Engineer: One serine, set in a strand of the target, is touched by three residues of our starting nanobody. The target is a gp53-like domain-containing protein from the Enterobacter cloacae complex: MAGYIFPFLAAKKMLLQWGLLTGASNYSFKFPIAFPVGGLCLVAMAHTTDSADVSMVTMTNGFIRDKTSAFALCARTVNGVQQPFERSVYWVAVGY

The nanobody starts as: QVQLVESGGGLVQPGGSLRLSCAASGFTEDFGYMGWFRQDPGKEREFVAALNLYGGSGAYADSVKGRFTISRDNAKNTLYLQMNNPKPEDTAVYYCARTFFATNVRSSDEYDYWGQGTQVTVSS

Analyst: That serine is the target's S28, met by the binder's Y33, F101 and A102. Numbering runs sequentially along each chain, without an antibody scheme. Every structure and binding effect here is predicted, not measured.

Engineer: Taking each design against the current lead, initially the starting nanobody, is G55→R/N104→G a gain in affinity?

Analyst: No, predicted affinity falls, and no reliable pose emerges. G55's backbone hydrogen-bonds to the target's N26, and N104 to its T22. Arginine may crowd the first spot, while glycine removes the side chain at the second.

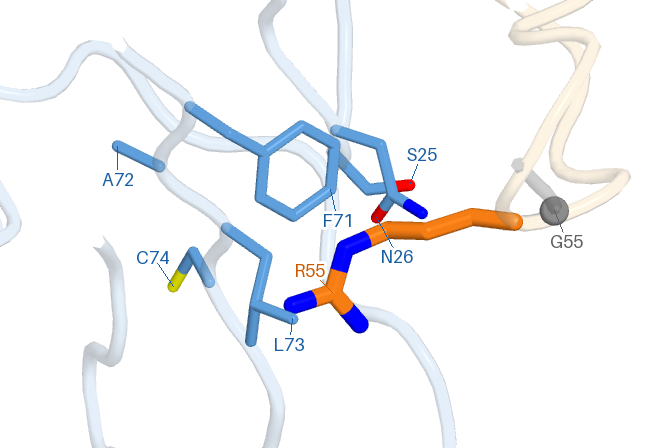
G55→R near the target's N26 and F71, with old side chains gray, new ones orange and target residues blue. These views use one predicted model apiece and draw its polar contacts as dashes; the description keeps to bonds found in a majority of the models.

Engineer: What's the binding outcome of F100→H?

Analyst: A predicted reduction, with the pose uncertain. F100 only grazes the target's S28, so contacts don't explain it. The ring may help shape CDR3.

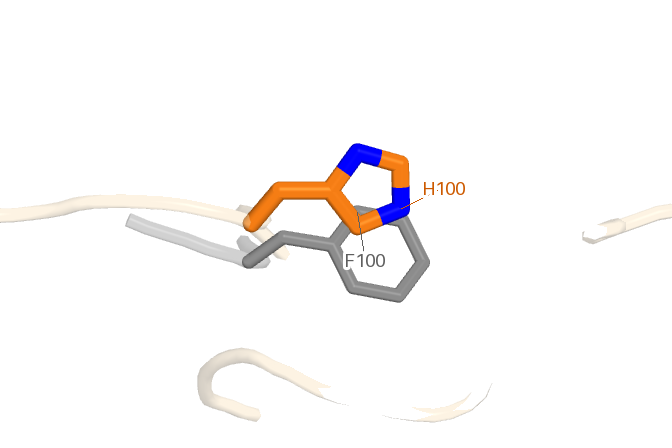
F100→H, with no target residue close enough to draw.

Engineer: Would G55→V/S57→V be a step backward?

Analyst: No, a predicted step forward, and it becomes the current lead. In CDR2, V55 trades glycine's hydrogen bond for packing against the target's N26 and F71. V57 rests on the target's P84, which serine hardly reached. Compact hydrophobic side chains plausibly suit those rings. The binder's Y33 and A59 also gain contacts, while V105 loses one.

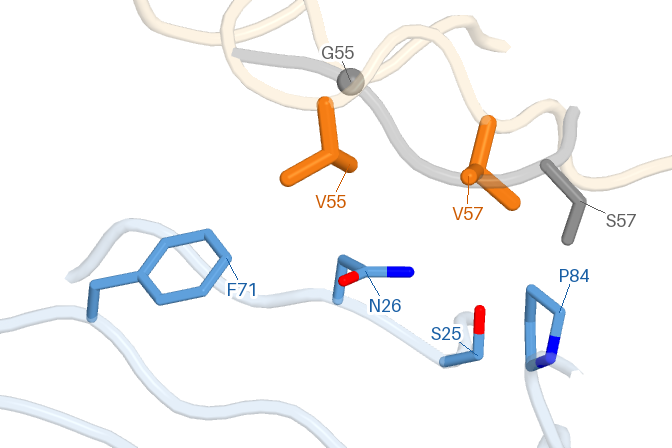
G55→V/S57→V beside the target's N26, F71 and P84.

Engineer: Does F101→L/N104→D reduce affinity?

Analyst: Yes, sharply in the prediction, leaving no dependable pose. F101 lies across the target's S28, F29, K30 and S69, whereas N104 now just brushes its T22. Losing the broad ring may matter, but so may the added charge.

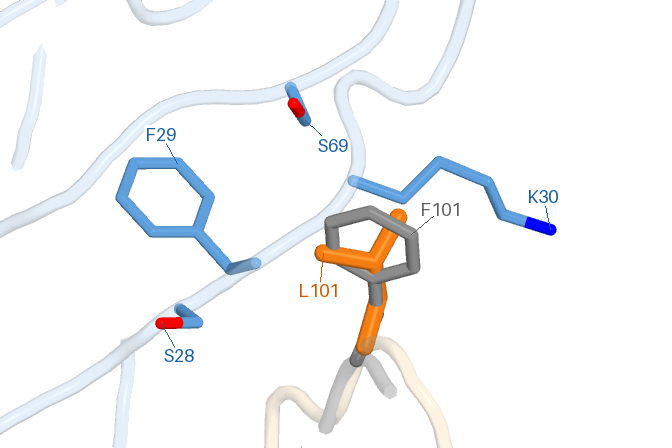
F101→L beside the target's S28, F29, K30 and S69.

Engineer: Does E29→D cost us anything?

Analyst: No, it brings a large predicted gain and takes over as the current lead. The glutamate in CDR1 has no stable partner, but aspartate forms a salt bridge with the target's R65. The shorter side chain apparently places the same charge better. The binder's F31 also settles onto the target's S28 and F71, and N52 hydrogen-bonds to S28, which F101 leaves.

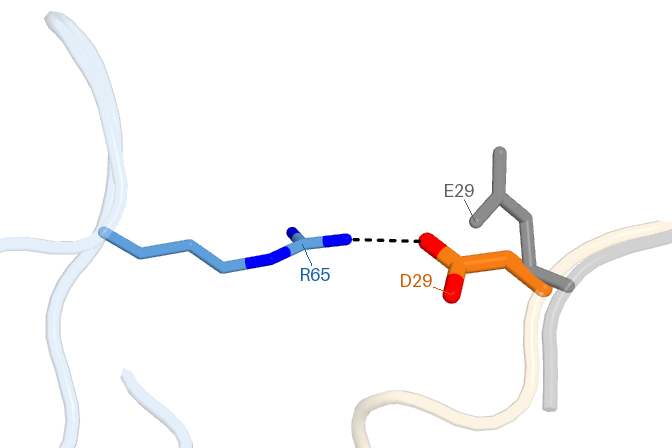
E29→D beside the target's R65.

Engineer: If T103→Q/N104→R were made, would binding suffer?

Analyst: Yes, it's predicted to. Q103 keeps threonine's contacts with the target's L21 and T22 and adds a hydrogen bond to its K30 backbone. But R104 gives up asparagine's bond to T22, and farther away D29 loses its salt bridge and F31 leaves the target's F71. Those losses seem to outweigh the extra bond.

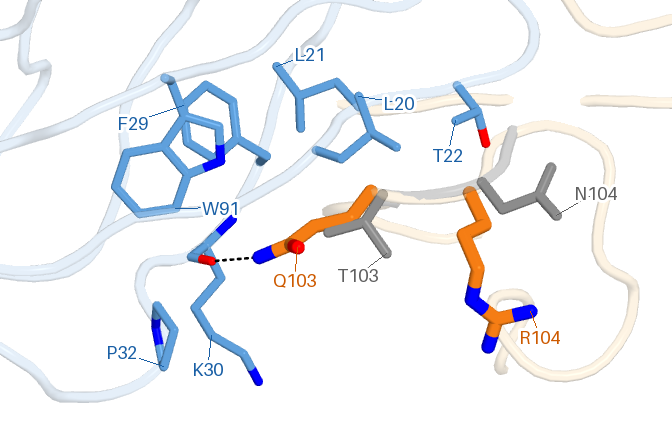
T103→Q/N104→R near the target's L21, T22 and K30.

Engineer: Does Y33→I/R106→N improve affinity?

Analyst: No, modelled affinity drops steeply and the pose becomes unreliable. Y33 hydrogen-bonds to the target's backbone at N26 and S28, which isoleucine's side chain cannot do. R106 holds the target's G23 and pairs with its E86. Either loss could contribute.

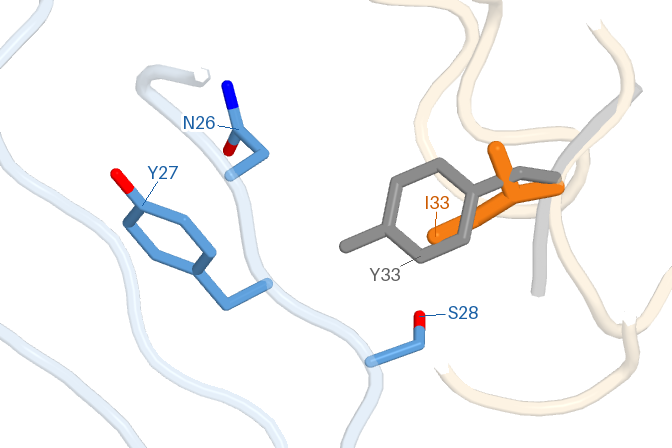
Y33→I beside the target's N26, Y27 and S28.

Engineer: What comes of V57→H/A59→M/R106→Y?

Analyst: A large predicted reduction, without a convincing pose. V57 sits against the target's N26 and P84, and A59 against its A24. Bigger side chains may not fit there, and tyrosine also removes R106's charge.

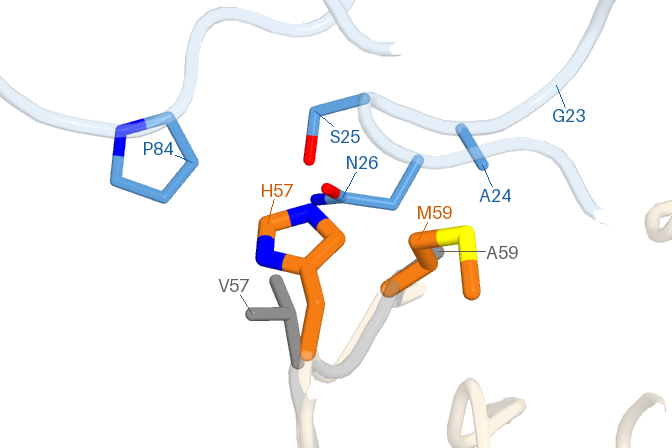
V57→H/A59→M near the target's A24, N26 and P84.

Engineer: Would F31→L/A102→T set us back?

Analyst: Yes, predicted binding worsens greatly, and no pose is trustworthy. F31 spans the target's S28, R65 and F71, a reach leucine may lack. A102 pairs backbone to backbone with the target's S28, where a branched threonine could interfere.

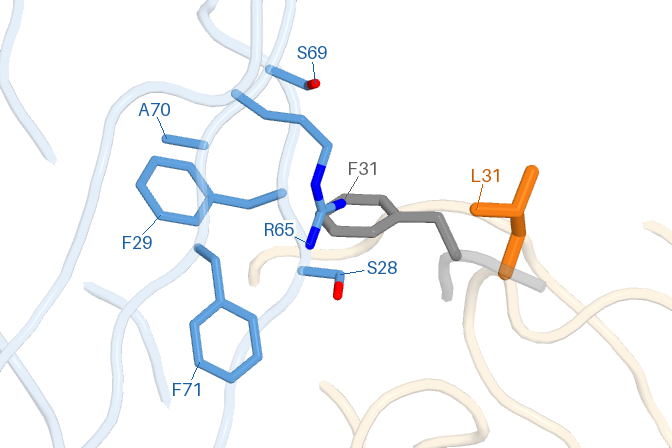
F31→L near the target's S28, R65 and F71.

Engineer: Does F101→Y/N104→S/R106→Q lower affinity?

Analyst: No, it raises predicted affinity, and this is now the current lead. Y101 preserves the packing on the target's F29, K30 and S69, S104 the hydrogen bond to its T22, and Q106 the hold on its G23. Position 106 loses its salt bridge to the target's E86, so that pairing looks dispensable. These contacts don't explain the gain or single out a swap.

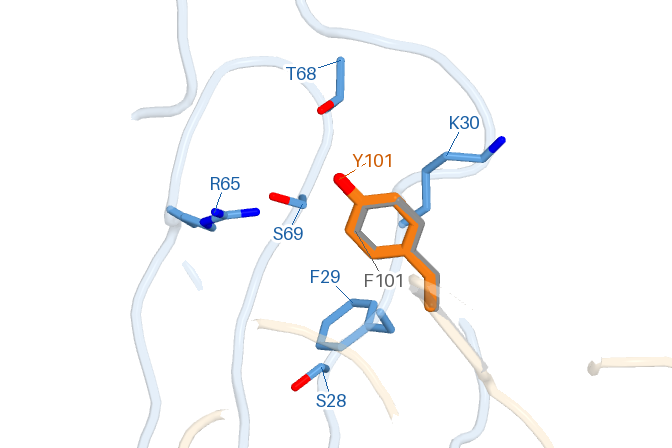
F101→Y beside the target's F29, K30 and S69.

Engineer: Does S104→P cost any binding?

Analyst: Yes, a great deal is predicted to go, along with any firm pose. Proline cannot supply serine's hydrogen bond to the target's T22. It may also distort the backbone between T103 and V105, which both pair with that residue.

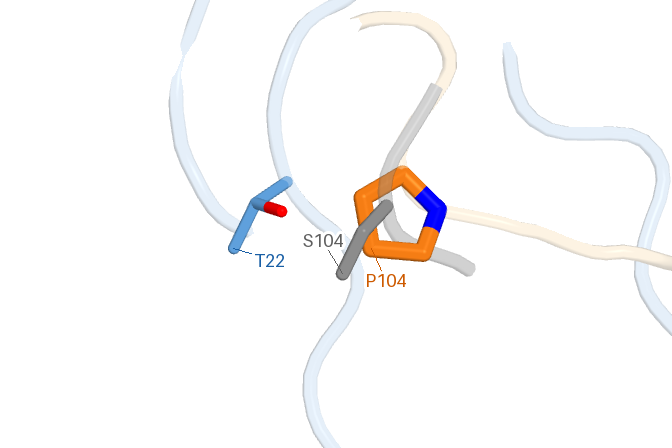
S104→P beside the target's T22.

Engineer: Would binding suffer with D29→R/Y33→F/Y54→W?

Analyst: Yes, severely in the prediction. R29 loses the salt bridge and may be repelled by the target's R65. F33 still packs but drops tyrosine's hydrogen bonds. W54 touches the target's F63 and R65 instead of F63 and F71, and the binder's F31 comes off F71 too.

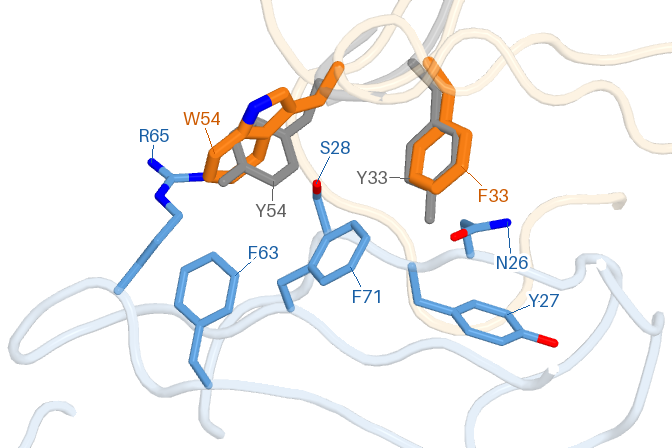
Y33→F/Y54→W near the target's N26, S28, F63, R65 and F71.

Engineer: Is D29→S/F31→K/Y33→E a gain?

Analyst: No, computed affinity falls a long way. S29 and K31 make no lasting contact, and E33 only skims the target's N26, Y27 and S28. The salt bridge and two rings vanish together, and these polar replacements apparently make up for none of it.

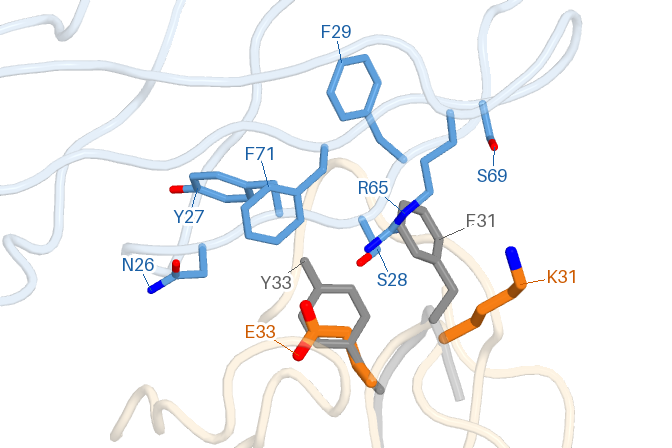
F31→K/Y33→E near the target's N26, S28, R65 and F71.

Engineer: What's the outcome of T99→A?

Analyst: No meaningful predicted shift, so the current lead keeps its threonine. Neither side chain steadily touches the target, which probably explains the tolerance.

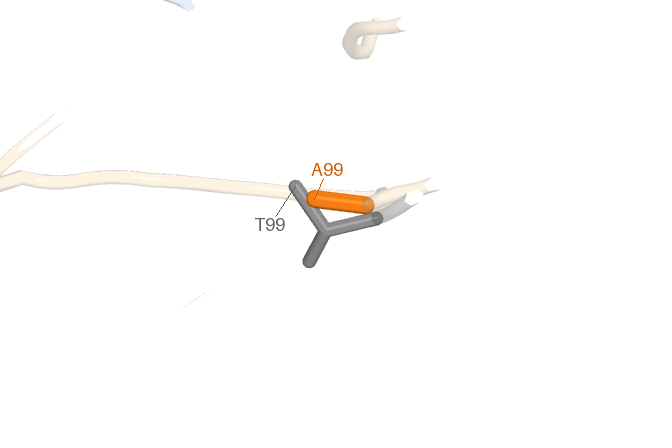
T99→A, with no target residue near enough to show.

Engineer: Would D29→E/N52→S/V55→S be a step backward?

Analyst: Yes, a big one as modelled. Glutamate again fails to hold the target's R65. S52 loses asparagine's hydrogen bond to the target's S28, and S55 exchanges packing on its N26 and F71 for a hydrogen bond to N26. The binder's F31 and Y54 shed packing too, and new CDR3 contacts with S28 don't appear to compensate.

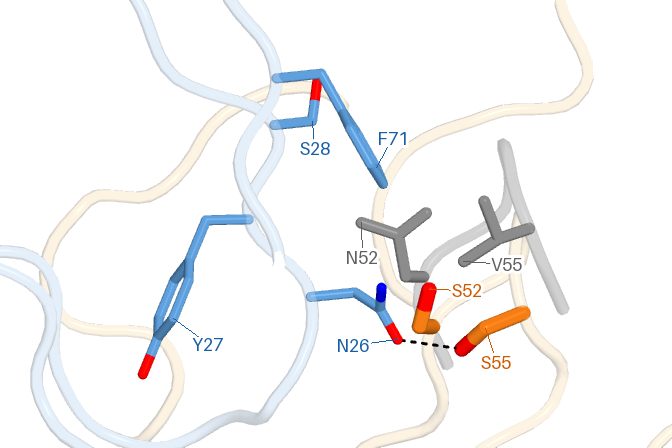
N52→S/V55→S near the target's N26, S28 and F71.

Engineer: Does F31→L/Y101→L reduce affinity?

Analyst: Yes, predicted affinity is much lower. L101 keeps tyrosine's packing partners and adds the target's S28, whereas L31 loses all of phenylalanine's steady contacts. That points toward position 31, though neither swap is tested alone.

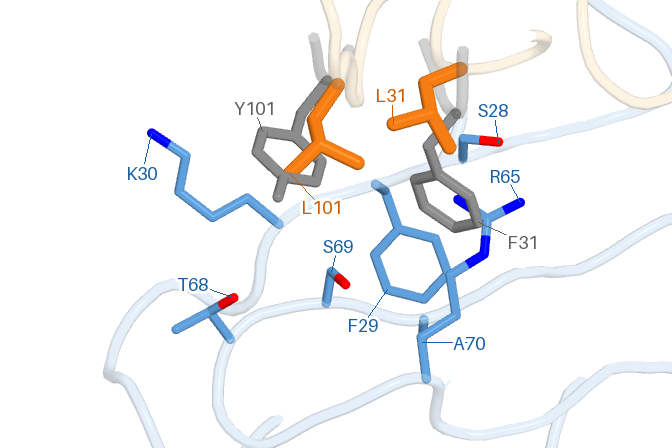
F31→L/Y101→L near the target's S28, F29, K30 and R65.

Engineer: Does Y54→V cost us anything?

Analyst: Yes, the predicted loss is large. Y54 packs against the target's F63 and F71, and valine seems too short to reach them. The binder's F31 also leaves the target's S28 and F71, and N52 loses its hydrogen bond, suggesting that Y54 steadies its neighbours.

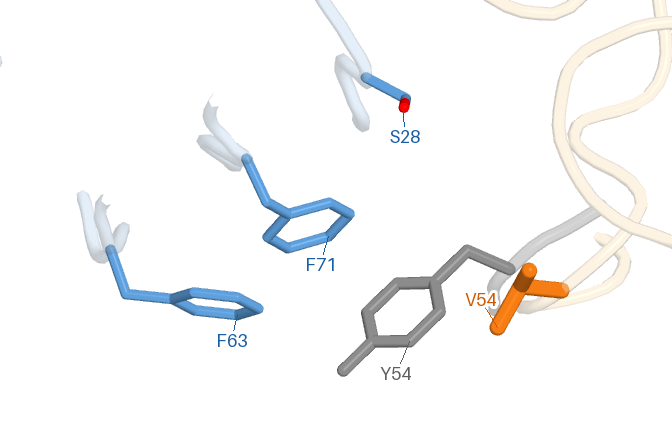
Y54→V near the target's S28, F63 and F71.

Engineer: Which design comes out best overall?

Analyst: The one carrying E29→D/G55→V/S57→V/F101→Y/N104→S/R106→Q. It has a confidently modelled interface and far better predicted binding than the start: QVQLVESGGGLVQPGGSLRLSCAASGFTDDFGYMGWFRQDPGKEREFVAALNLYVGVGAYADSVKGRFTISRDNAKNTLYLQMNNPKPEDTAVYYCARTFYATSVQSSDEYDYWGQGTQVTVSS

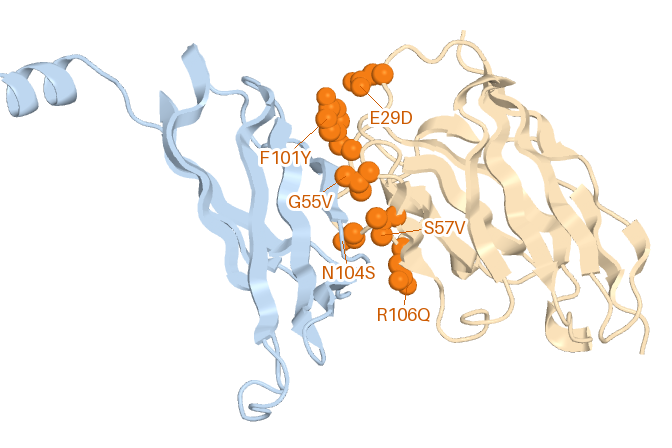
The final complex, with the target pale blue, the binder pale orange and side chains that differ from the start as orange spheres.

Engineer: So what does this target want from a binder?

Analyst: The predictions favor aspartate at binder position 29, facing the target's R65, and aromatic F31 and Y54 around its F63 and F71 patch. Along the target's N26 and S28, they favor the hydrogen bonds of Y33 and N52, with compact valines at 55 and 57 covering its N26, F71 and P84.

In CDR3, the favored arrangement has an aromatic at 101 over the target's F29, K30 and S69, and backbone pairing from A102, T103 and V105 to its S28 and T22. A small hydrogen-bonding residue at 104 fits beside T22, and glutamine serves at 106, with the binder's framework K65 pairing with the target's E86.

Single swaps argue against glutamate at 29, valine at 54, histidine at 100 and proline at 104. Replacing the rings at 31 or 33, or adding more bulk at 55, 57 or 59, also looks unfavorable, though that evidence comes only from combined swaps.